# Fitting a helical minibinder to flavodoxin

A loop phenylalanine, a greasy landmark among many acidic side chains, distinguishes this site on flavodoxin, a bacterial electron carrier. None of the binders here has been made or tested; their structures and binding effects are all computed.

Target sequence: MTVTVIYGSDAGATQAVANRIAARLQGRSVDIKTASVADFETASLLILGCPTYGLGDLQSDWDDHYHLLEEANLAGKRVALFGTGDQFTYPDTFVDAMGILYDTVVERGATVIGFTDTGGYDFTASFAERDGRFVGLALDQDQQPGKTEDRITNWIASLG

Starting binder sequence: MLEELEKILKEAEESKGKDKEKQFEVLEKIRKILEAVKDDEELHKLVKEIFKKIKYDAMKLKVKVKRGFRKQRYKIKKEKKQ

The 82-residue binder lays its third helix across that phenylalanine, the target's F127, and nearby I100. Each variant is built on the current lead, initially the starting design.

## 1. Does F51W/K60R/K66R compromise binding relative to the current lead?

Prediction: Yes, severely. On helix 3, W51 keeps phenylalanine's contacts with target D92, T124 and A125. Binder R60 loses the salt bridge to target D103 and approaches the target's positive R130, while R66 switches from target D57 to D63. Charge repulsion or tryptophan's bulk may contribute.

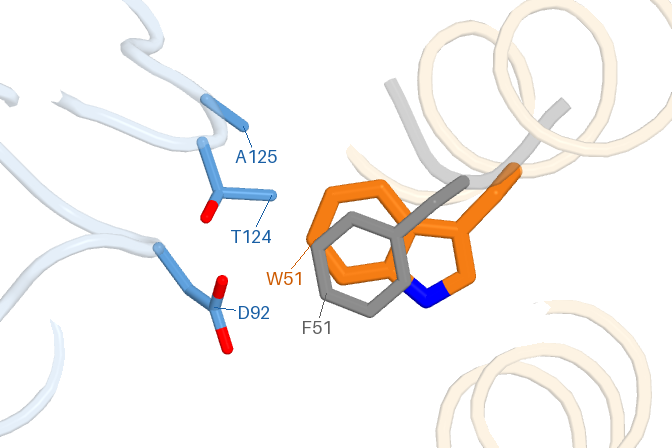
F51W beside target D92, T124 and A125, with the old side chain gray, the new one orange and target residues blue. These views use one predicted model apiece and draw its polar contacts as dashes; a bond that most other predictions lack is treated as absent in the text.

## 2. Should R31F/F51I/K66H be considered a gain-of-binding variant?

Prediction: No, it loses binding. On helix 2, F31 replaces a salt bridge to target D92 with packing. The smaller I51 only grazes target A125, and H66 no longer pairs with target D57. The new ring apparently cannot make up for two charge pairs and the broad contact of binder F51.

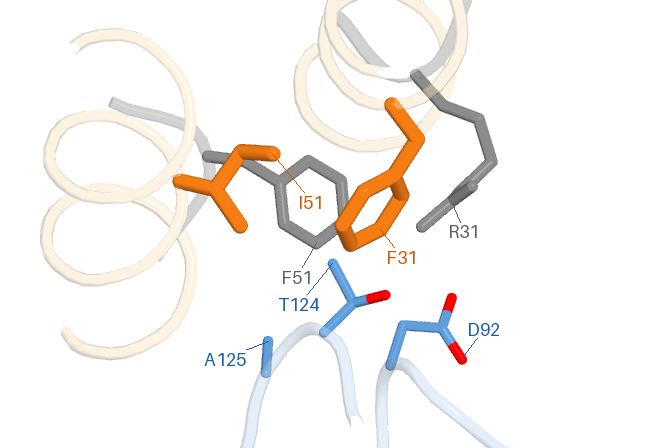
R31F and F51I with target D92, T124 and A125.

## 3. In which direction does R31F/L34V/Y56H push binding?

Prediction: Downward. Binder F31 again gives up the bridge to target D92, while V34, like leucine, hardly reaches target T124. Binder H56 stays against target F127 but loses R130. Two setbacks sharing R31F suggest that the aspartate prefers a positive partner, though neither isolates that substitution.

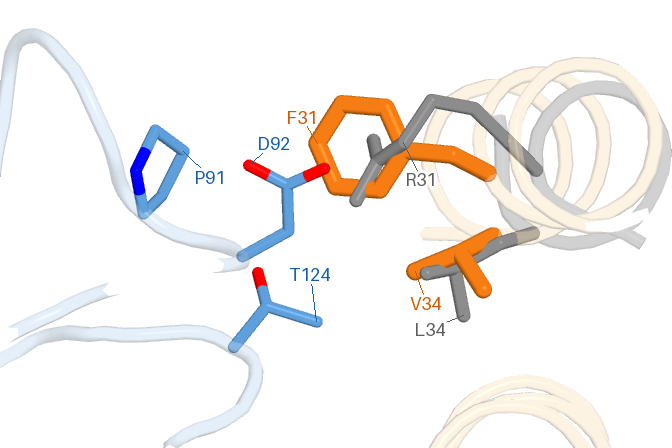
R31F and L34V near target P91, D92 and T124.

## 4. How should F51K/M59E/R73Q be ranked against the current lead for binding?

Prediction: Far below it. No reliable bound arrangement emerges, so the new contacts are unknown. In the lead, F51 rests on target D92, T124 and A125, M59 covers target I100 and F127, and R73 hydrogen-bonds to the target's D63 backbone. Charging two hydrophobic positions probably makes them costly to bury.

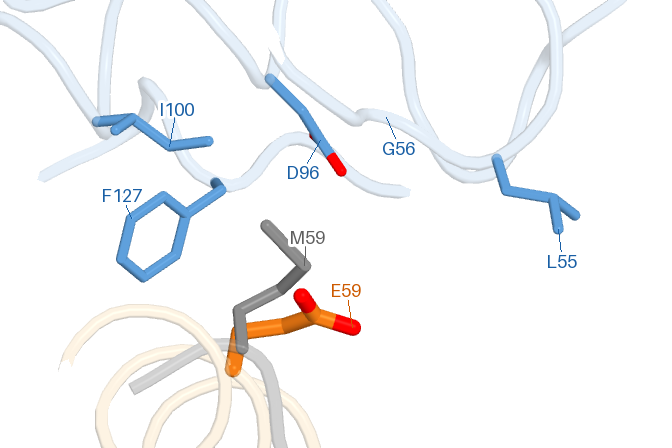
M59E with target L55, G56, D96, I100 and F127.

## 5. Is I8L/L9I/V65I a gain or a loss for binding?

Prediction: Seemingly a gain, and it becomes the current lead. Binder positions 8 and 9 on helix 1 and 65 on helix 3 make no lasting target contact before or after. Their contacts do not explain the gain; better packing within the binder is one possibility.

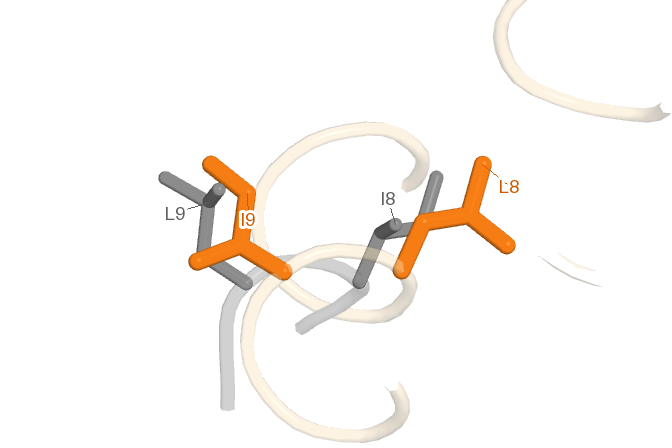
I8L and L9I, with no target residue near enough to draw.

## 6. Where does K52R/M59H/R70N stand in binding relative to the current lead?

Prediction: Far behind. Binder R52 keeps the bridge to target E129 and adds a backbone hydrogen bond. H59 retains target F127 but leaves D96 and I100 for G56, while N70 trades bridges to target D63 and E70 for a hydrogen bond to D63. Losing methionine's flexible hydrophobic cover and arginine's charge plausibly outweighs the new bonds.

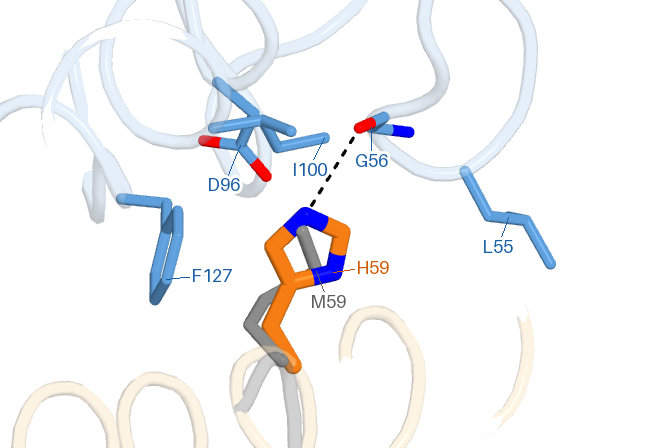
M59H among target L55, G56, D96, I100 and F127.

## 7. Does E35D/V63Q/K78N compromise binding?

Prediction: No, it improves binding, and all three substitutions join the current lead. Binder Q63 lies against target I100, as valine did, while positions 35 and 78 still have no steady target partner. Glutamine may suit the polar surroundings of this patch, but the contacts reveal no clear cause.

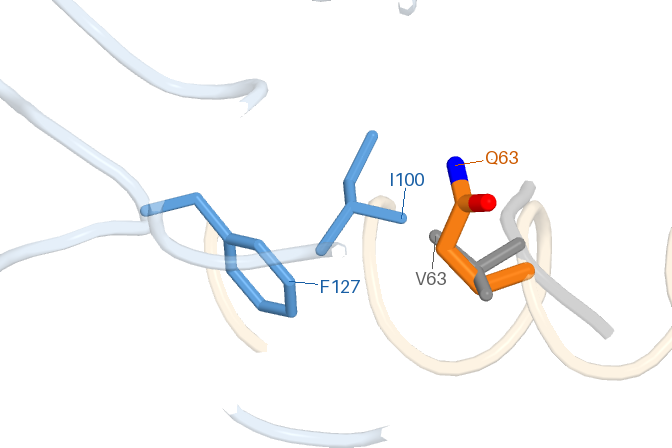
V63Q beside target I100 and F127.

## 8. Does L34I/K52Q/G68A count as a gain-of-binding variant?

Prediction: No, binding weakens. Binder Q52 exchanges the salt bridge to target E129 for a hydrogen bond to the S126 backbone, and binder F51 slips off target T124. The binder's I34 remains marginal and A68 makes no lasting contact, so the missing charge is a reasonable suspect.

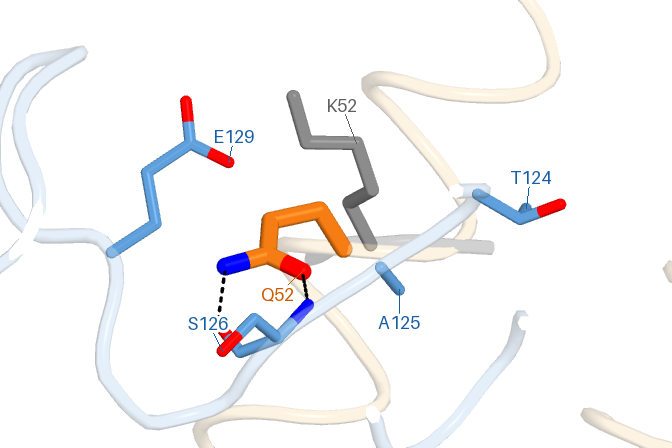
K52Q with target T124, A125, S126 and E129.

## 9. Which way does K55G/Y56H/R70K move binding?

Prediction: Downward. Binder G55 loses lysine's grip on target D96 and the D92 backbone, and glycine also tends to loosen helices. K70 keeps target D63 but releases E70 and Y66. New hydrogen bonds from H56 to the target's S126 and E129 backbone apparently do not compensate.

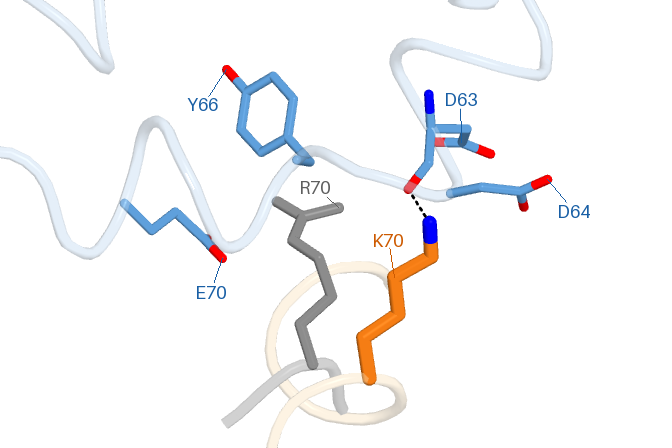
R70K near target D63, D64, Y66 and E70.

## 10. How does L43M/I50V/R67K rank against the current lead for binding?

Prediction: About level, and the lead is unchanged. Binder K67 preserves arginine's salt bridge to target E107, suggesting that either positive side chain serves. Positions 43 and 50, earlier on helix 3, have no steady contact in either form.

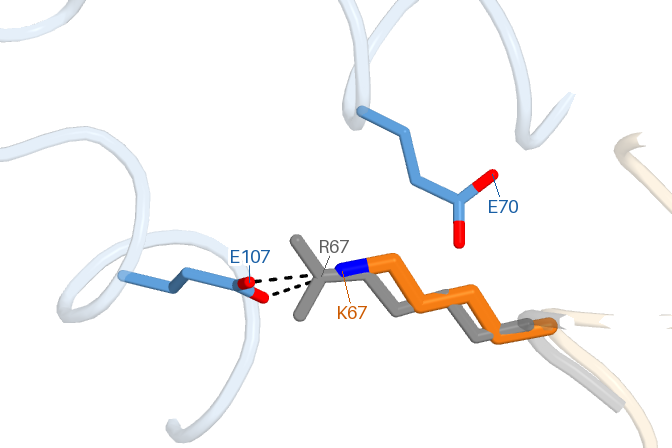
R67K with target E70 and E107.

## 11. Would you call K55L/R70K/Y74E a gain or a loss for binding?

Prediction: Seemingly a large loss. Binder L55 has no side-chain donor for target D96 or the D92 backbone, and K70 again lets go of target E70. Binder position 74 has no steady contact in the lead or the variant, although adding negative charge near an acidic surface may hurt.

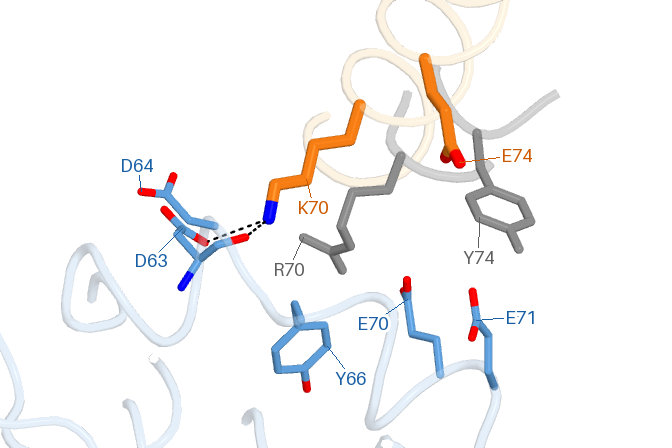
R70K and Y74E with target D63, Y66, E70 and E71.

## 12. Where does K55N/Y56E/Q63E stand against the current lead in binding?

Prediction: Far behind. The short N55 merely brushes target D92 and A125. E56 keeps target F127 but loses R130, and E63, still on target I100, sits close to the target's negative D57. All three substitutions make the binder more negative, which probably suits this acidic site poorly.

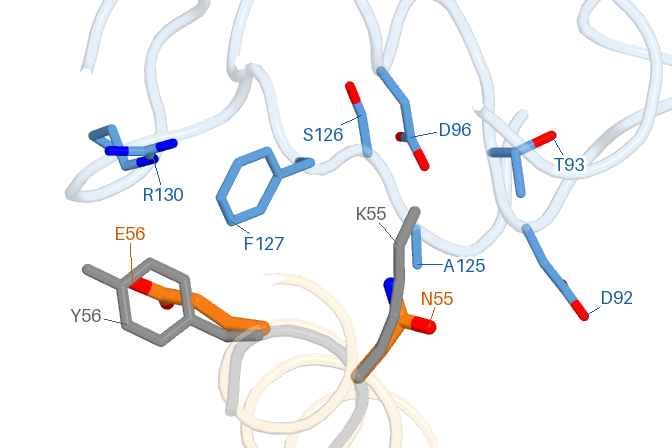
K55N and Y56E with target D92, D96, A125, F127 and R130.

## 13. Does K55H/K60Y/R70K compromise binding?

Prediction: No, it roughly matches the current lead, which stays. Binder H55 hydrogen-bonds to target D96 and the D92 backbone while nestling against T93, A125 and S126. The binder's Y60, K70 and unchanged K66 all lose their positions' salt bridges. Histidine may offset those losses, or those bridges may matter little.

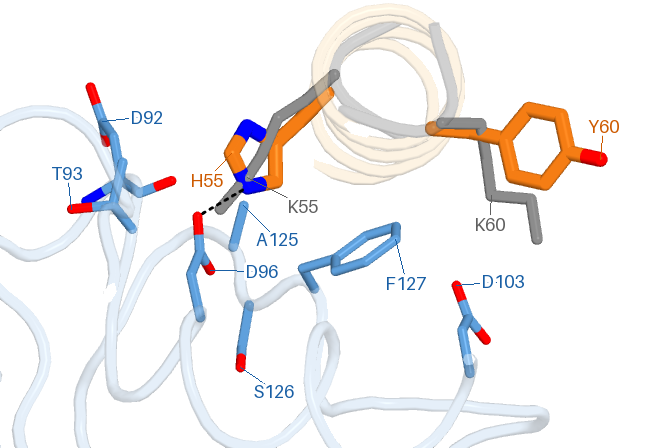
K55H and K60Y with target D92, T93, D96, D103 and F127.

## 14. Should R31Y/M59Q/Q63H be considered a gain-of-binding variant?

Prediction: No, it loses heavily. Binder Y31 forfeits arginine's bonds to target D92 and T124. Q59 hydrogen-bonds to target D96 and the G56 backbone but leaves I100, which binder H63 still touches. As with M59H, polar bonds seem a poor exchange for methionine's packing, though the other substitutions may share the blame.

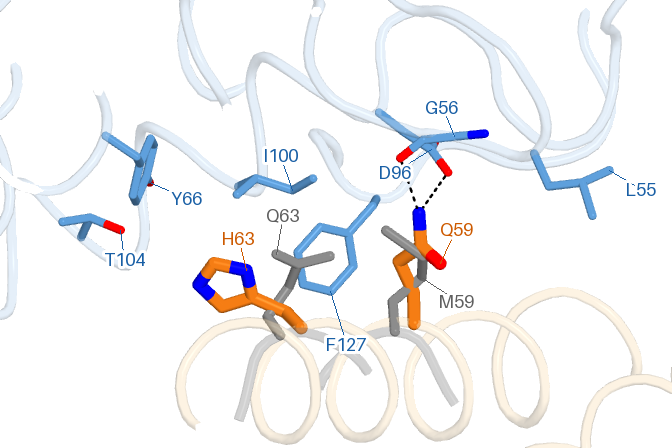
M59Q and Q63H with target G56, D96, I100 and F127.

## 15. In which direction does R31Y/K48M/K55N push binding?

Prediction: Sharply downward. Binder M48 rests on target T124 as lysine did, but Y31 and N55 give up the bonds to target D92, D96 and T124. Binder F51 and K52 also lose some packing, suggesting that the replaced charges help seat this end of the interface.

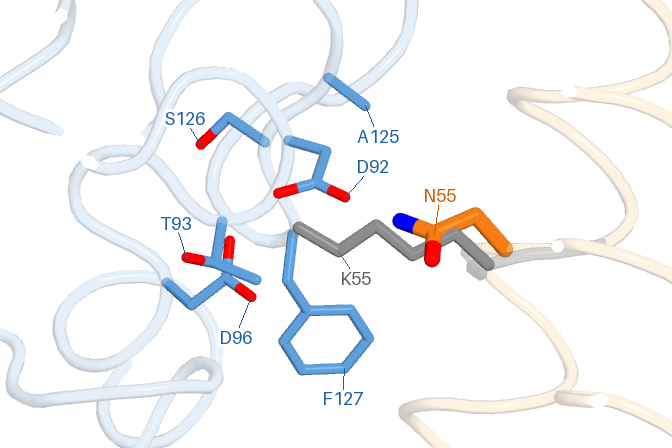
K55N with target D92, T93, D96 and A125.

## 16. How should K62F/R67H/R70K be ranked against the current lead for binding?

Prediction: Far below it. Binder F62 loses lysine's hold on target D57 and the L55 backbone, although binder K20 takes up both. H67 swaps the bridge to target E107 for a hydrogen bond to E70, and K70 retains only target D63. Weaker charge pairing along helix 3 is a likely cause.

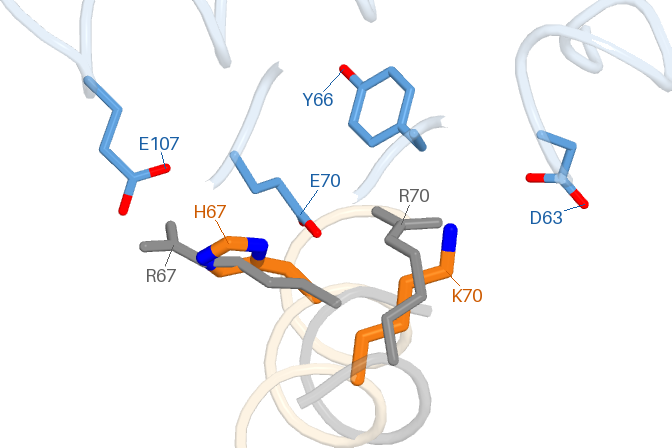
R70K and R67H with target D63, Y66, E70 and E107.

## What does this target want from a binder?

The best design combines I8L/L9I/V65I with E35D/V63Q/K78N. It is predicted to bind far better than the start, with a confidently modelled interface, although Q63 is its only new residue in steady contact with the target.

Final binder sequence: MLEELEKLIKEAEESKGKDKEKQFEVLEKIRKILDAVKDDEELHKLVKEIFKKIKYDAMKLKQKIKRGFRKQRYKIKNEKKQ

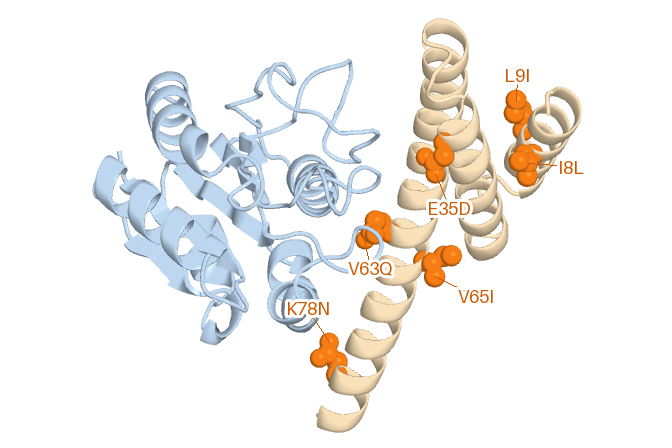
The final complex, with the target pale blue, the binder pale orange and side chains that differ from the start as orange spheres.

The predictions favor a hydrophobic center bordered by positive charge, though substitutions always come in groups, so individual roles are inferred. In the center, they favor binder F51 against target T124 and A125, Y56 against target F127 and R130, and M59 across target I100 and F127, with uncharged Q63 alongside.

Around it, they favor binder R31, K52, K62 and R70 pairing respectively with target D92, E129, D57 and the D63 and E70 pair. Binder position 55 appears to need a donor that reaches target D96 and the D92 backbone, as lysine and histidine do. Position 67 accepts arginine or lysine opposite target E107. The bridges from binder 60, 66 and 70 can be lost without net predicted cost in a variant carrying H55.

The predictions argue against acidic residues on the binding face, polar replacements for binder M59, aromatic rings at 31, and glycine, leucine or asparagine at 55. They also suggest that modest substitutions away from the interface are worth exploring.